What is the target, and how does the starting design sit on it? The target is a VRR-NUC domain-containing protein, possibly shown here as a single domain, and the binder is an 88-residue helical miniprotein. All structures and all verdicts on binding here are computed, not measured at the bench, so whether any of these designs really binds is unknown.

The target's sequence: MARSSRLESGFQDRLIESLKALFPGCMVFKMDQIQGLPDLLILYGEKWASLECKRSATAKKRPNQDYYVEKMNDMSFSRFVCPENKEEVLNELQQAFQP

The starting binder's sequence: GEEEFSEEELEEVRKEILEQAKEYMEENKDKIDKFIERIVKIQKKKGRKIKKKNRFGGAFNILFLIFGDEFDEFVEELKKIRDEVKKQ

The binder's first helix lies along the target's strand from M27 to K30 and the loop after it. There, binder I17 and Q20 rest on target F29, Y24 on M27 and V13 on I34. Q20 also hydrogen-bonds to the backbone of K30, and E16 to Q33, although E16 sits near the like-charged D32. From the loop before this helix, F5 covers Q35 and L37. Helix 2 brings F35 to M27 and R38 to the backbone of G45, while helix 3 sets I62 against L41.

Does I17W, made together with L65F, impair binding of this binder to the target? No; predicted binding is left about the same, and the starting design stays the running best. In helix 1, I17 touches only F29, whereas W17 also reaches M31 and L41 and hydrogen-bonds to the backbone of K30. In helix 3, F65 gains K71. The added contacts bring no predicted benefit, and they don't show why.

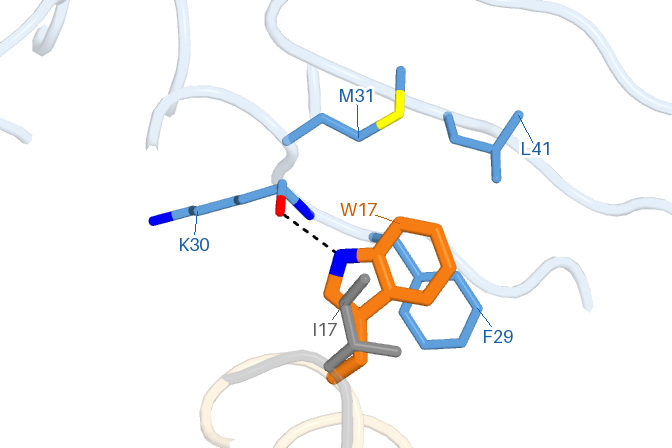
Close-up of I17W, with the old side chain in gray, the new one in orange and target residues F29, K30, M31 and L41 in blue. Here and below, any dashes link polar atoms that lie close in one sampled model; the text counts only contacts that most of the models share.

Does a mutant with I17N, A21L and Y24L in helix 1, plus K34R in helix 2, do anything to binding at all? Yes, it is predicted to weaken it, so it is set aside. I17 and Y24 had lain on F29 and M27, with A21 just grazing both. The mutant's pose is too uncertain to read new contacts from. One plausible reason is that N17 puts a polar group where the target offers a greasy surface, but four replacements share the result.

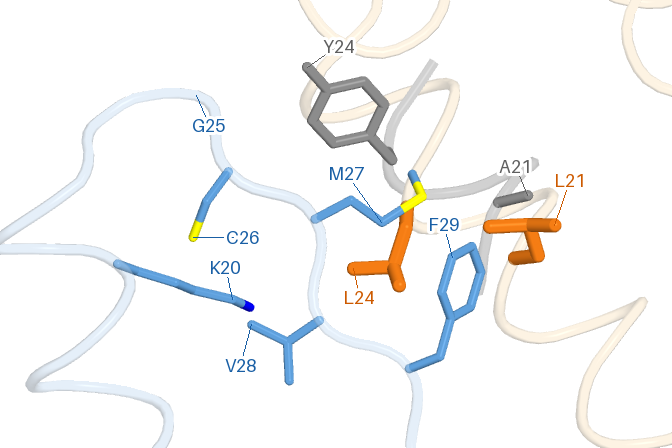
Close-up of Y24L and A21L, the mutant laid onto the earlier design's pose, with target residues K20, G25, C26, M27, V28 and F29.

Is A21D with F35W a gain-of-affinity substitution? No, it is predicted to reduce affinity, and the running best is unchanged. A21 sits lightly between M27 and F29, and F35, in helix 2, rests on M27. No reliable pose emerges for the mutant. A charged D21 probably suits this nonpolar spot poorly; the share owed to W35 can't be separated.

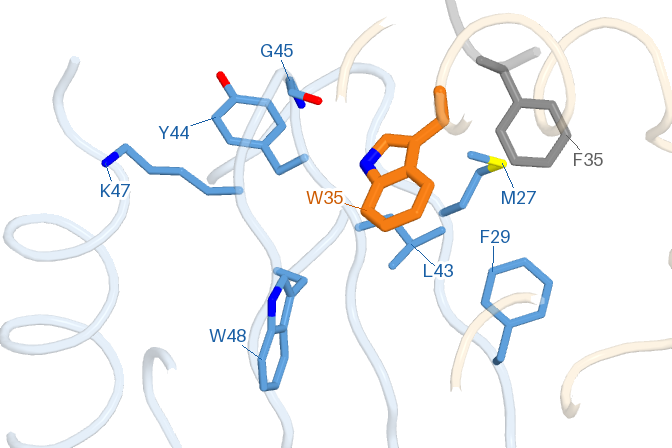
Close-up of F35W, with target residues M27, F29, L43, Y44, G45, K47 and W48.

Would V13I, A21F, K34E and K51R together push the affinity of the binder up or down? Neither direction, by the prediction, so the starting design still leads. In helix 1, I13 keeps V13's hold on I34 and adds L37, while F21 settles on F29. K34E and K51R make no steady contact before or after. R38 loses its hydrogen bond to the backbone of G45, which may offset the added nonpolar contact.

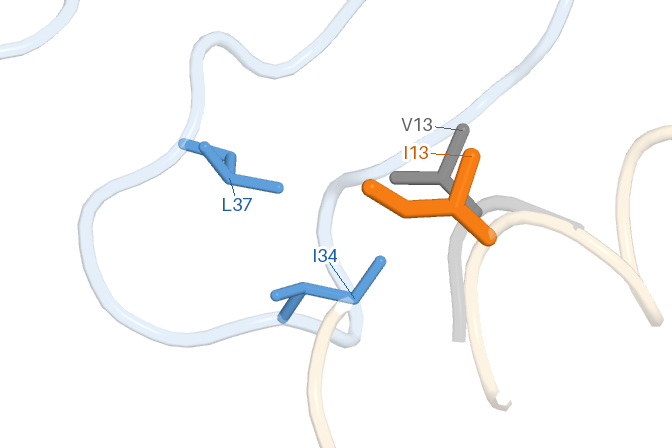
Close-up of V13I, the old binder laid onto the new pose, with target residues I34 and L37.

Does V13A, paired with F56E, impair binding? No, it is predicted to improve binding by a large margin, and this mutant becomes the running best. A13 still rests on I34, and position 56, in a loop, has no steady contact either way. Around them, E9 now hydrogen-bonds to the backbone of Q35, R38 lies on E46 and I66 meets I34, though Q20 leaves F29. The smaller alanine may let the helix settle better, but the pair was tested only together.

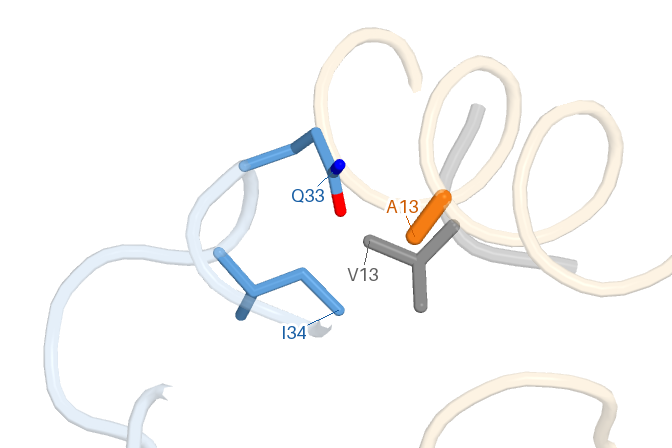
Close-up of V13A, with target residues Q33 and I34.

Do I17L and Q20Y, both in helix 1, do anything to binding at all? Yes, they are predicted to weaken it greatly, and the running best stands. I17 had covered F29, while Q20 had lain along K30 and hydrogen-bonded to its backbone. The mutant has no dependable pose, so its contacts can't explain the drop. Tyrosine's bulk at position 20 is a possible cause.

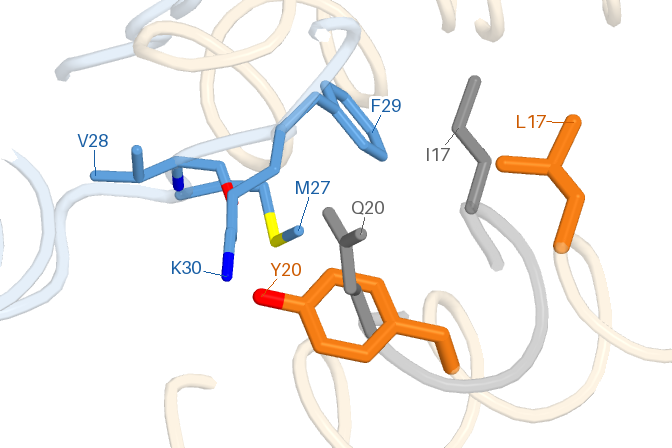
Close-up of Q20Y and I17L, the mutant laid onto the earlier design's pose, with target residues M27, V28, F29 and K30.

Is Y24E, made alongside G58A, a gain-of-affinity substitution? No, affinity is predicted to fall sharply, and the mutant is dropped. In the running best, Y24 lies over G25, C26 and M27 and hydrogen-bonds to the backbone of G25; G58, in a loop, only brushes W48 and M75. The new pose can't be trusted in detail. Glutamate lacks the aromatic ring that covered M27, a likely part of the loss.

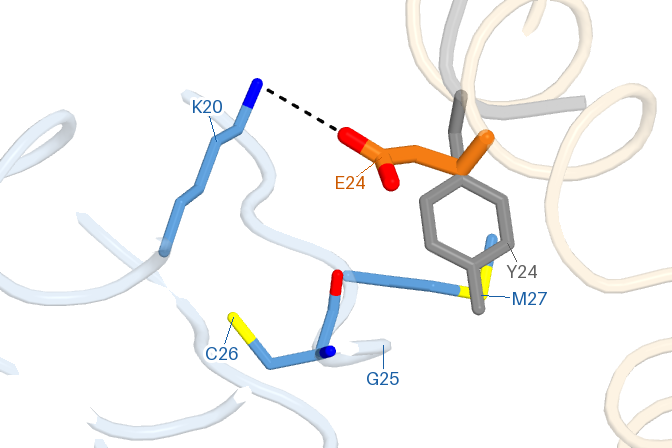
Close-up of Y24E, with target residues K20, G25, C26 and M27.

Do E9N and Q20F, both in helix 1, push the affinity of the binder up or down? Down, and far down, by the prediction; the running best is kept. E9 had touched I34 and hydrogen-bonded to the backbone of Q35, and Q20 had bonded to the backbone of K30. No trustworthy pose shows what replaces them. Phenylalanine's side chain can't make Q20's hydrogen bond, which may contribute.

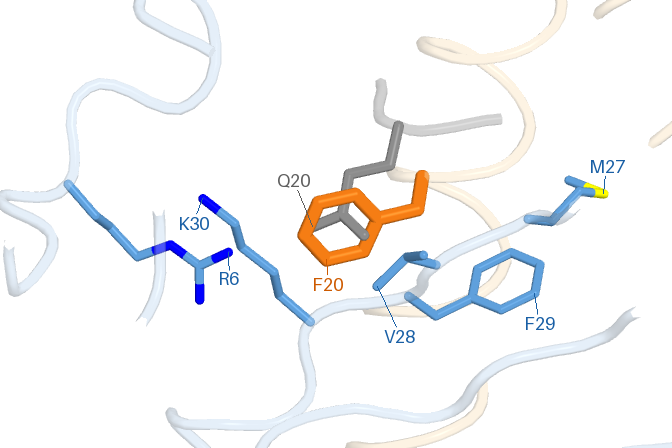
Close-up of Q20F, with target residues R6, M27, V28, F29 and K30.

Does F5I, combined with A13V, impair binding? Yes, binding is predicted to be badly impaired, and neither replacement is carried forward. I5 still touches I34, L37 and Y68, as F5 did, and V13 still touches I34. Yet the whole pose shifts: E9 loses its bond to the backbone of Q35, and F35 leaves F29. The larger valine may crowd the helix, though F5I could be just as responsible.

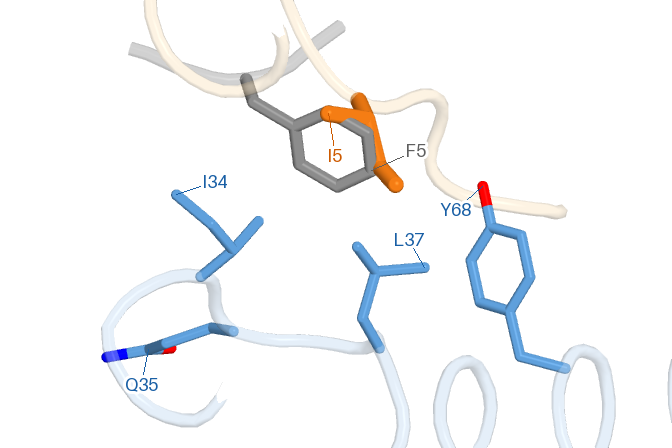
Close-up of F5I, with target residues I34, Q35, L37 and Y68.

Does K31N in helix 2, with N61E in helix 3, do anything to binding at all? Yes, it is predicted to strengthen it, and this mutant becomes the running best. K31 had lain on G25, which N31 merely grazes; E61 now brushes M75, and R38 picks up L43. These small changes don't clearly explain the gain, and neither replacement can be credited alone.

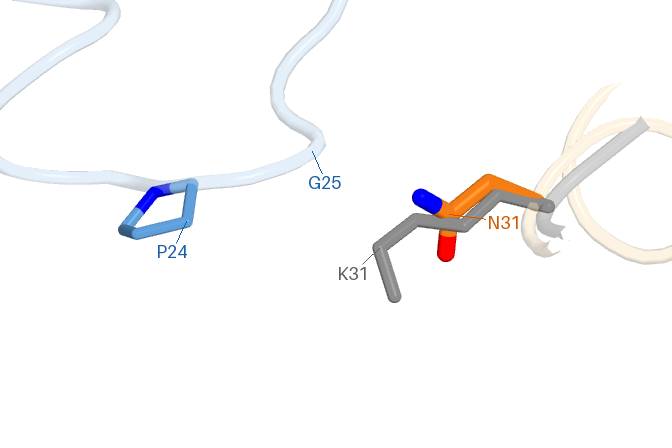
Close-up of K31N, with target residues P24 and G25.

Is L63F, paired with K87S, a gain-of-affinity substitution? No, predicted affinity is about unchanged, so the running best remains. In helix 3, L63 had rested on L41, but F63 makes no steady contact in a shifted pose. K87S, in helix 4, touches nothing before or after. I62 takes up L41 while A59 lets go of it, a trade that may help explain the level result.

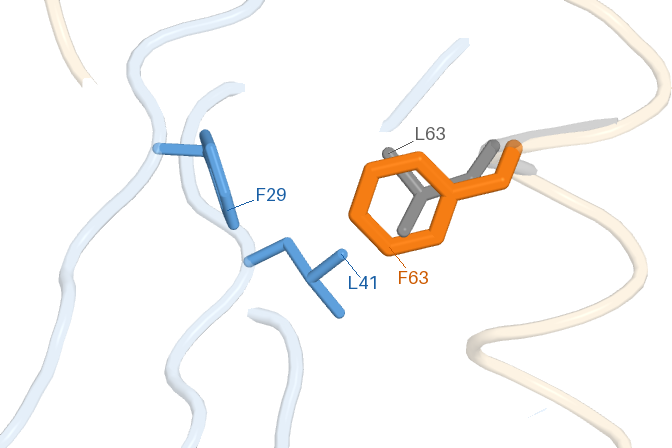
Close-up of L63F, with target residues F29 and L41.

Does L63F do otherwise in a mutant with K45S, R48I and F60Y: is affinity pushed up or down? Up, by the prediction, and all four replacements are carried forward in the new running best. Here F63 reaches both F29 and L41, I62 meets W48, and R38 bonds to the backbone of E46. Positions 45, 48 and 60 make no steady contact. The aromatic ring plausibly suits the F29 and L41 patch, but its share of the gain isn't isolated.

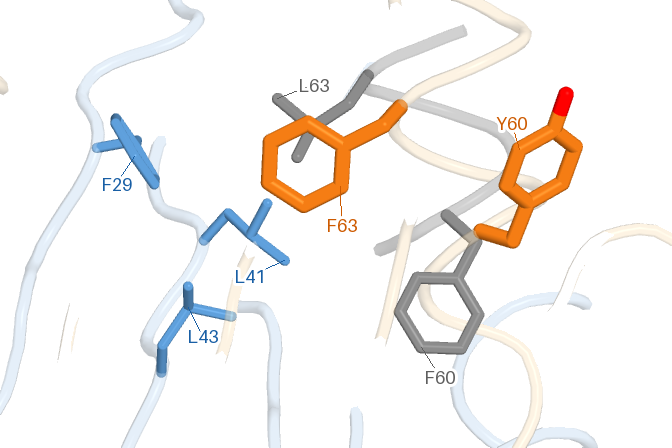
Close-up of L63F and F60Y, with target residues F29, L41 and L43.

Does F5E, made with E2H in the same loop, impair binding? Yes, binding is predicted to be badly impaired, and the running best stays. F5 had covered I34, L37 and Y68; E5 touches none of them steadily. E2 had only grazed Y68, and H2 loses even that. A charged side chain is probably a poor substitute for phenylalanine beside these largely nonpolar residues.

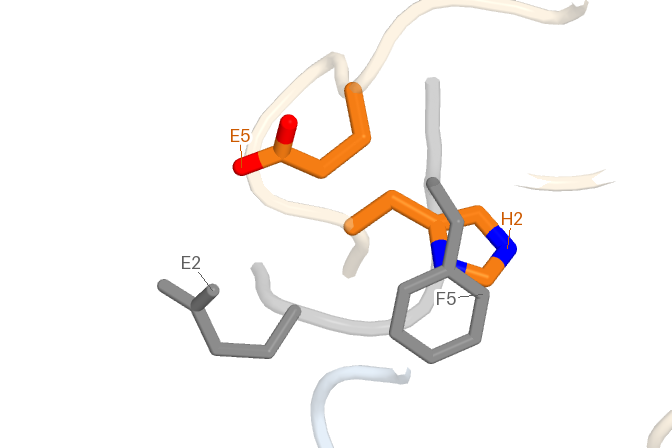
Close-up of F5E and E2H, the old binder laid onto the new pose, with no target residue close enough to be drawn.

Does a mutant with I17S, F35Y, L65I and I66V do anything to binding at all? Yes, it is predicted to weaken it greatly, and it is rejected. S17 only grazes F29 and K30. Y35 keeps M27 and gains a hydrogen bond to the backbone of G25, but loses F29. In helix 3, I65 gains L37 and V66 keeps I34 while adding M31. Small, polar S17 may cost nonpolar cover on F29, though the four effects can't be separated.

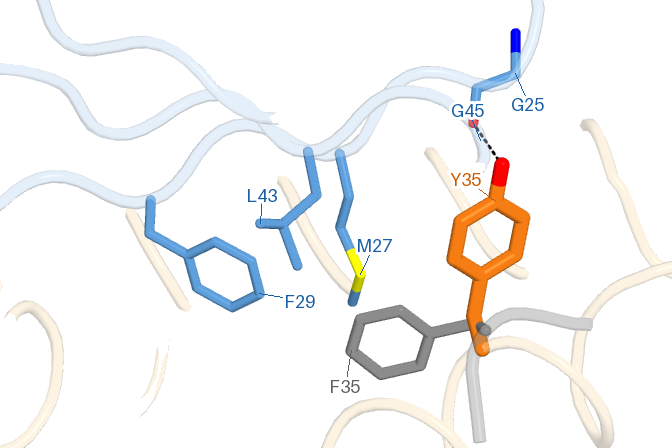
Close-up of F35Y, with target residues G25, M27, F29, L43 and G45.

Is the combination of E26Y, R38Q, A59W and I66W a gain of affinity? No, it is predicted to reduce affinity sharply, so the running best holds. W59 spreads over L43 to W48, and W66 over M31, L37, P38, L41 and M72, while Y26 touches nothing. Q38 loses R38's bonds to the backbone of G45 and E46, and the pose shifts. The two large tryptophans may force that shift, so more contact need not mean better predicted binding.

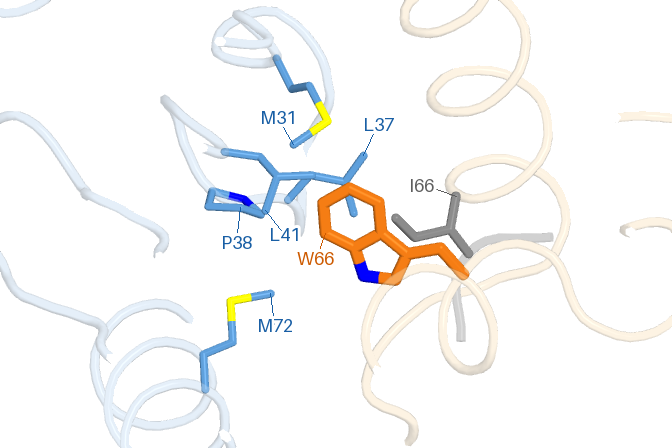
Close-up of I66W, the old binder laid onto the new pose, with target residues M31, L37, P38, L41 and M72.

With Y24E now joined by F63W, does affinity go up or down? Down, again by a large predicted margin, and the running best is kept. E24 forms a salt bridge with the target's K20, touches M27 and V28, and bonds to the backbone of V28, but gives up Y24's place on G25. W63 keeps F29 and L41. These contacts alone don't explain the drop; the missing tyrosine ring may matter.

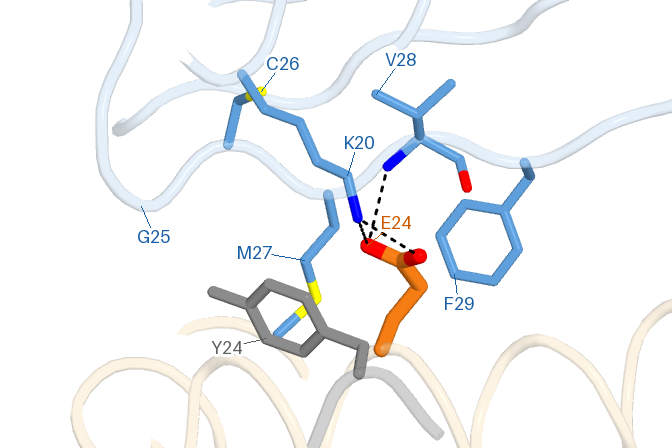
Close-up of Y24E, with target residues K20, G25, C26, M27, V28 and F29.

Does a mutant with E9T, I17V and Q20Y in helix 1, plus N31S in helix 2, impair binding? Yes, binding is predicted to be badly impaired, and the running best survives. Y20 gains V28 and F29 and bonds to the backbone of V28 and K30. But T9 only grazes I34, V17 leaves F29 for a light touch on M31, and S31 loses G25. Valine's smaller side chain may cover F29 less well, though no single replacement can be blamed.

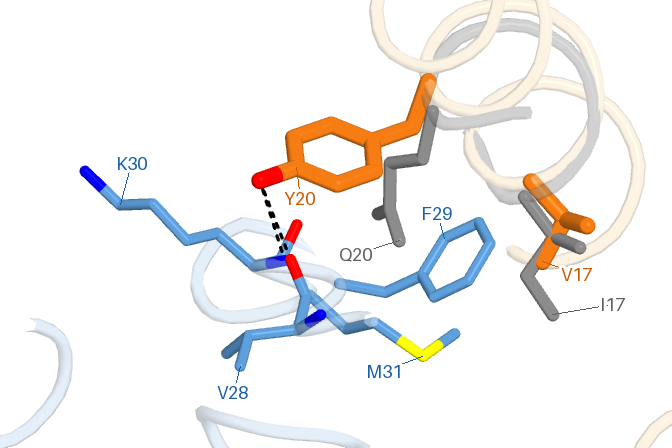
Close-up of Q20Y and I17V, the old binder laid onto the new pose, with target residues V28, F29, K30 and M31.

Which design is the overall best? It is the one carrying V13A, F56E, K31N, N61E, K45S, R48I, F60Y and L63F, predicted to bind far better than the start.

The final binder's sequence: GEEEFSEEELEEARKEILEQAKEYMEENKDNIDKFIERIVKIQKSKGIKIKKKNREGGAYEIFFLIFGDEFDEFVEELKKIRDEVKKQ

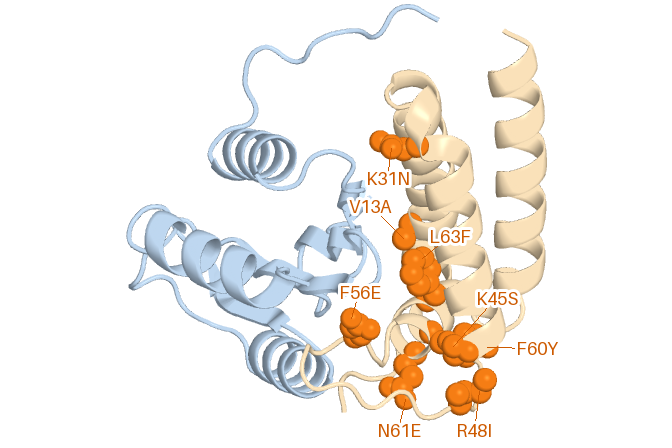
The whole final complex, with the target in pale blue, the binder in pale orange and the side chains that differ from the start as orange spheres.

So what does this target want from a binder? The predictions favor a nonpolar first helix with a few well-placed polar groups. I17 belongs on F29: tryptophan is tolerated in the starting design, while asparagine, leucine, serine and valine appear only in losing combinations. Y24 over G25 and M27 looks worth keeping, as leucine and glutamate both accompany losses. Q20 suits the backbone of K30 better than the aromatics tried, and E9 is best left alone. Alanine at 13 accompanies the largest gain, and valine's return accompanies a loss.

Around that helix, phenylalanine is favored at 5, near I34, L37 and Y68, and at 35, near M27 and F29. R38 holds the backbone of G45 and E46. In helix 3, I62 and I66 supply nonpolar cover, and F63 helps only in some company. What to avoid, it seems, is charge in the nonpolar patches and bulk that shifts the pose. Since nearly every verdict covers several replacements at once, these remain leanings, not rules.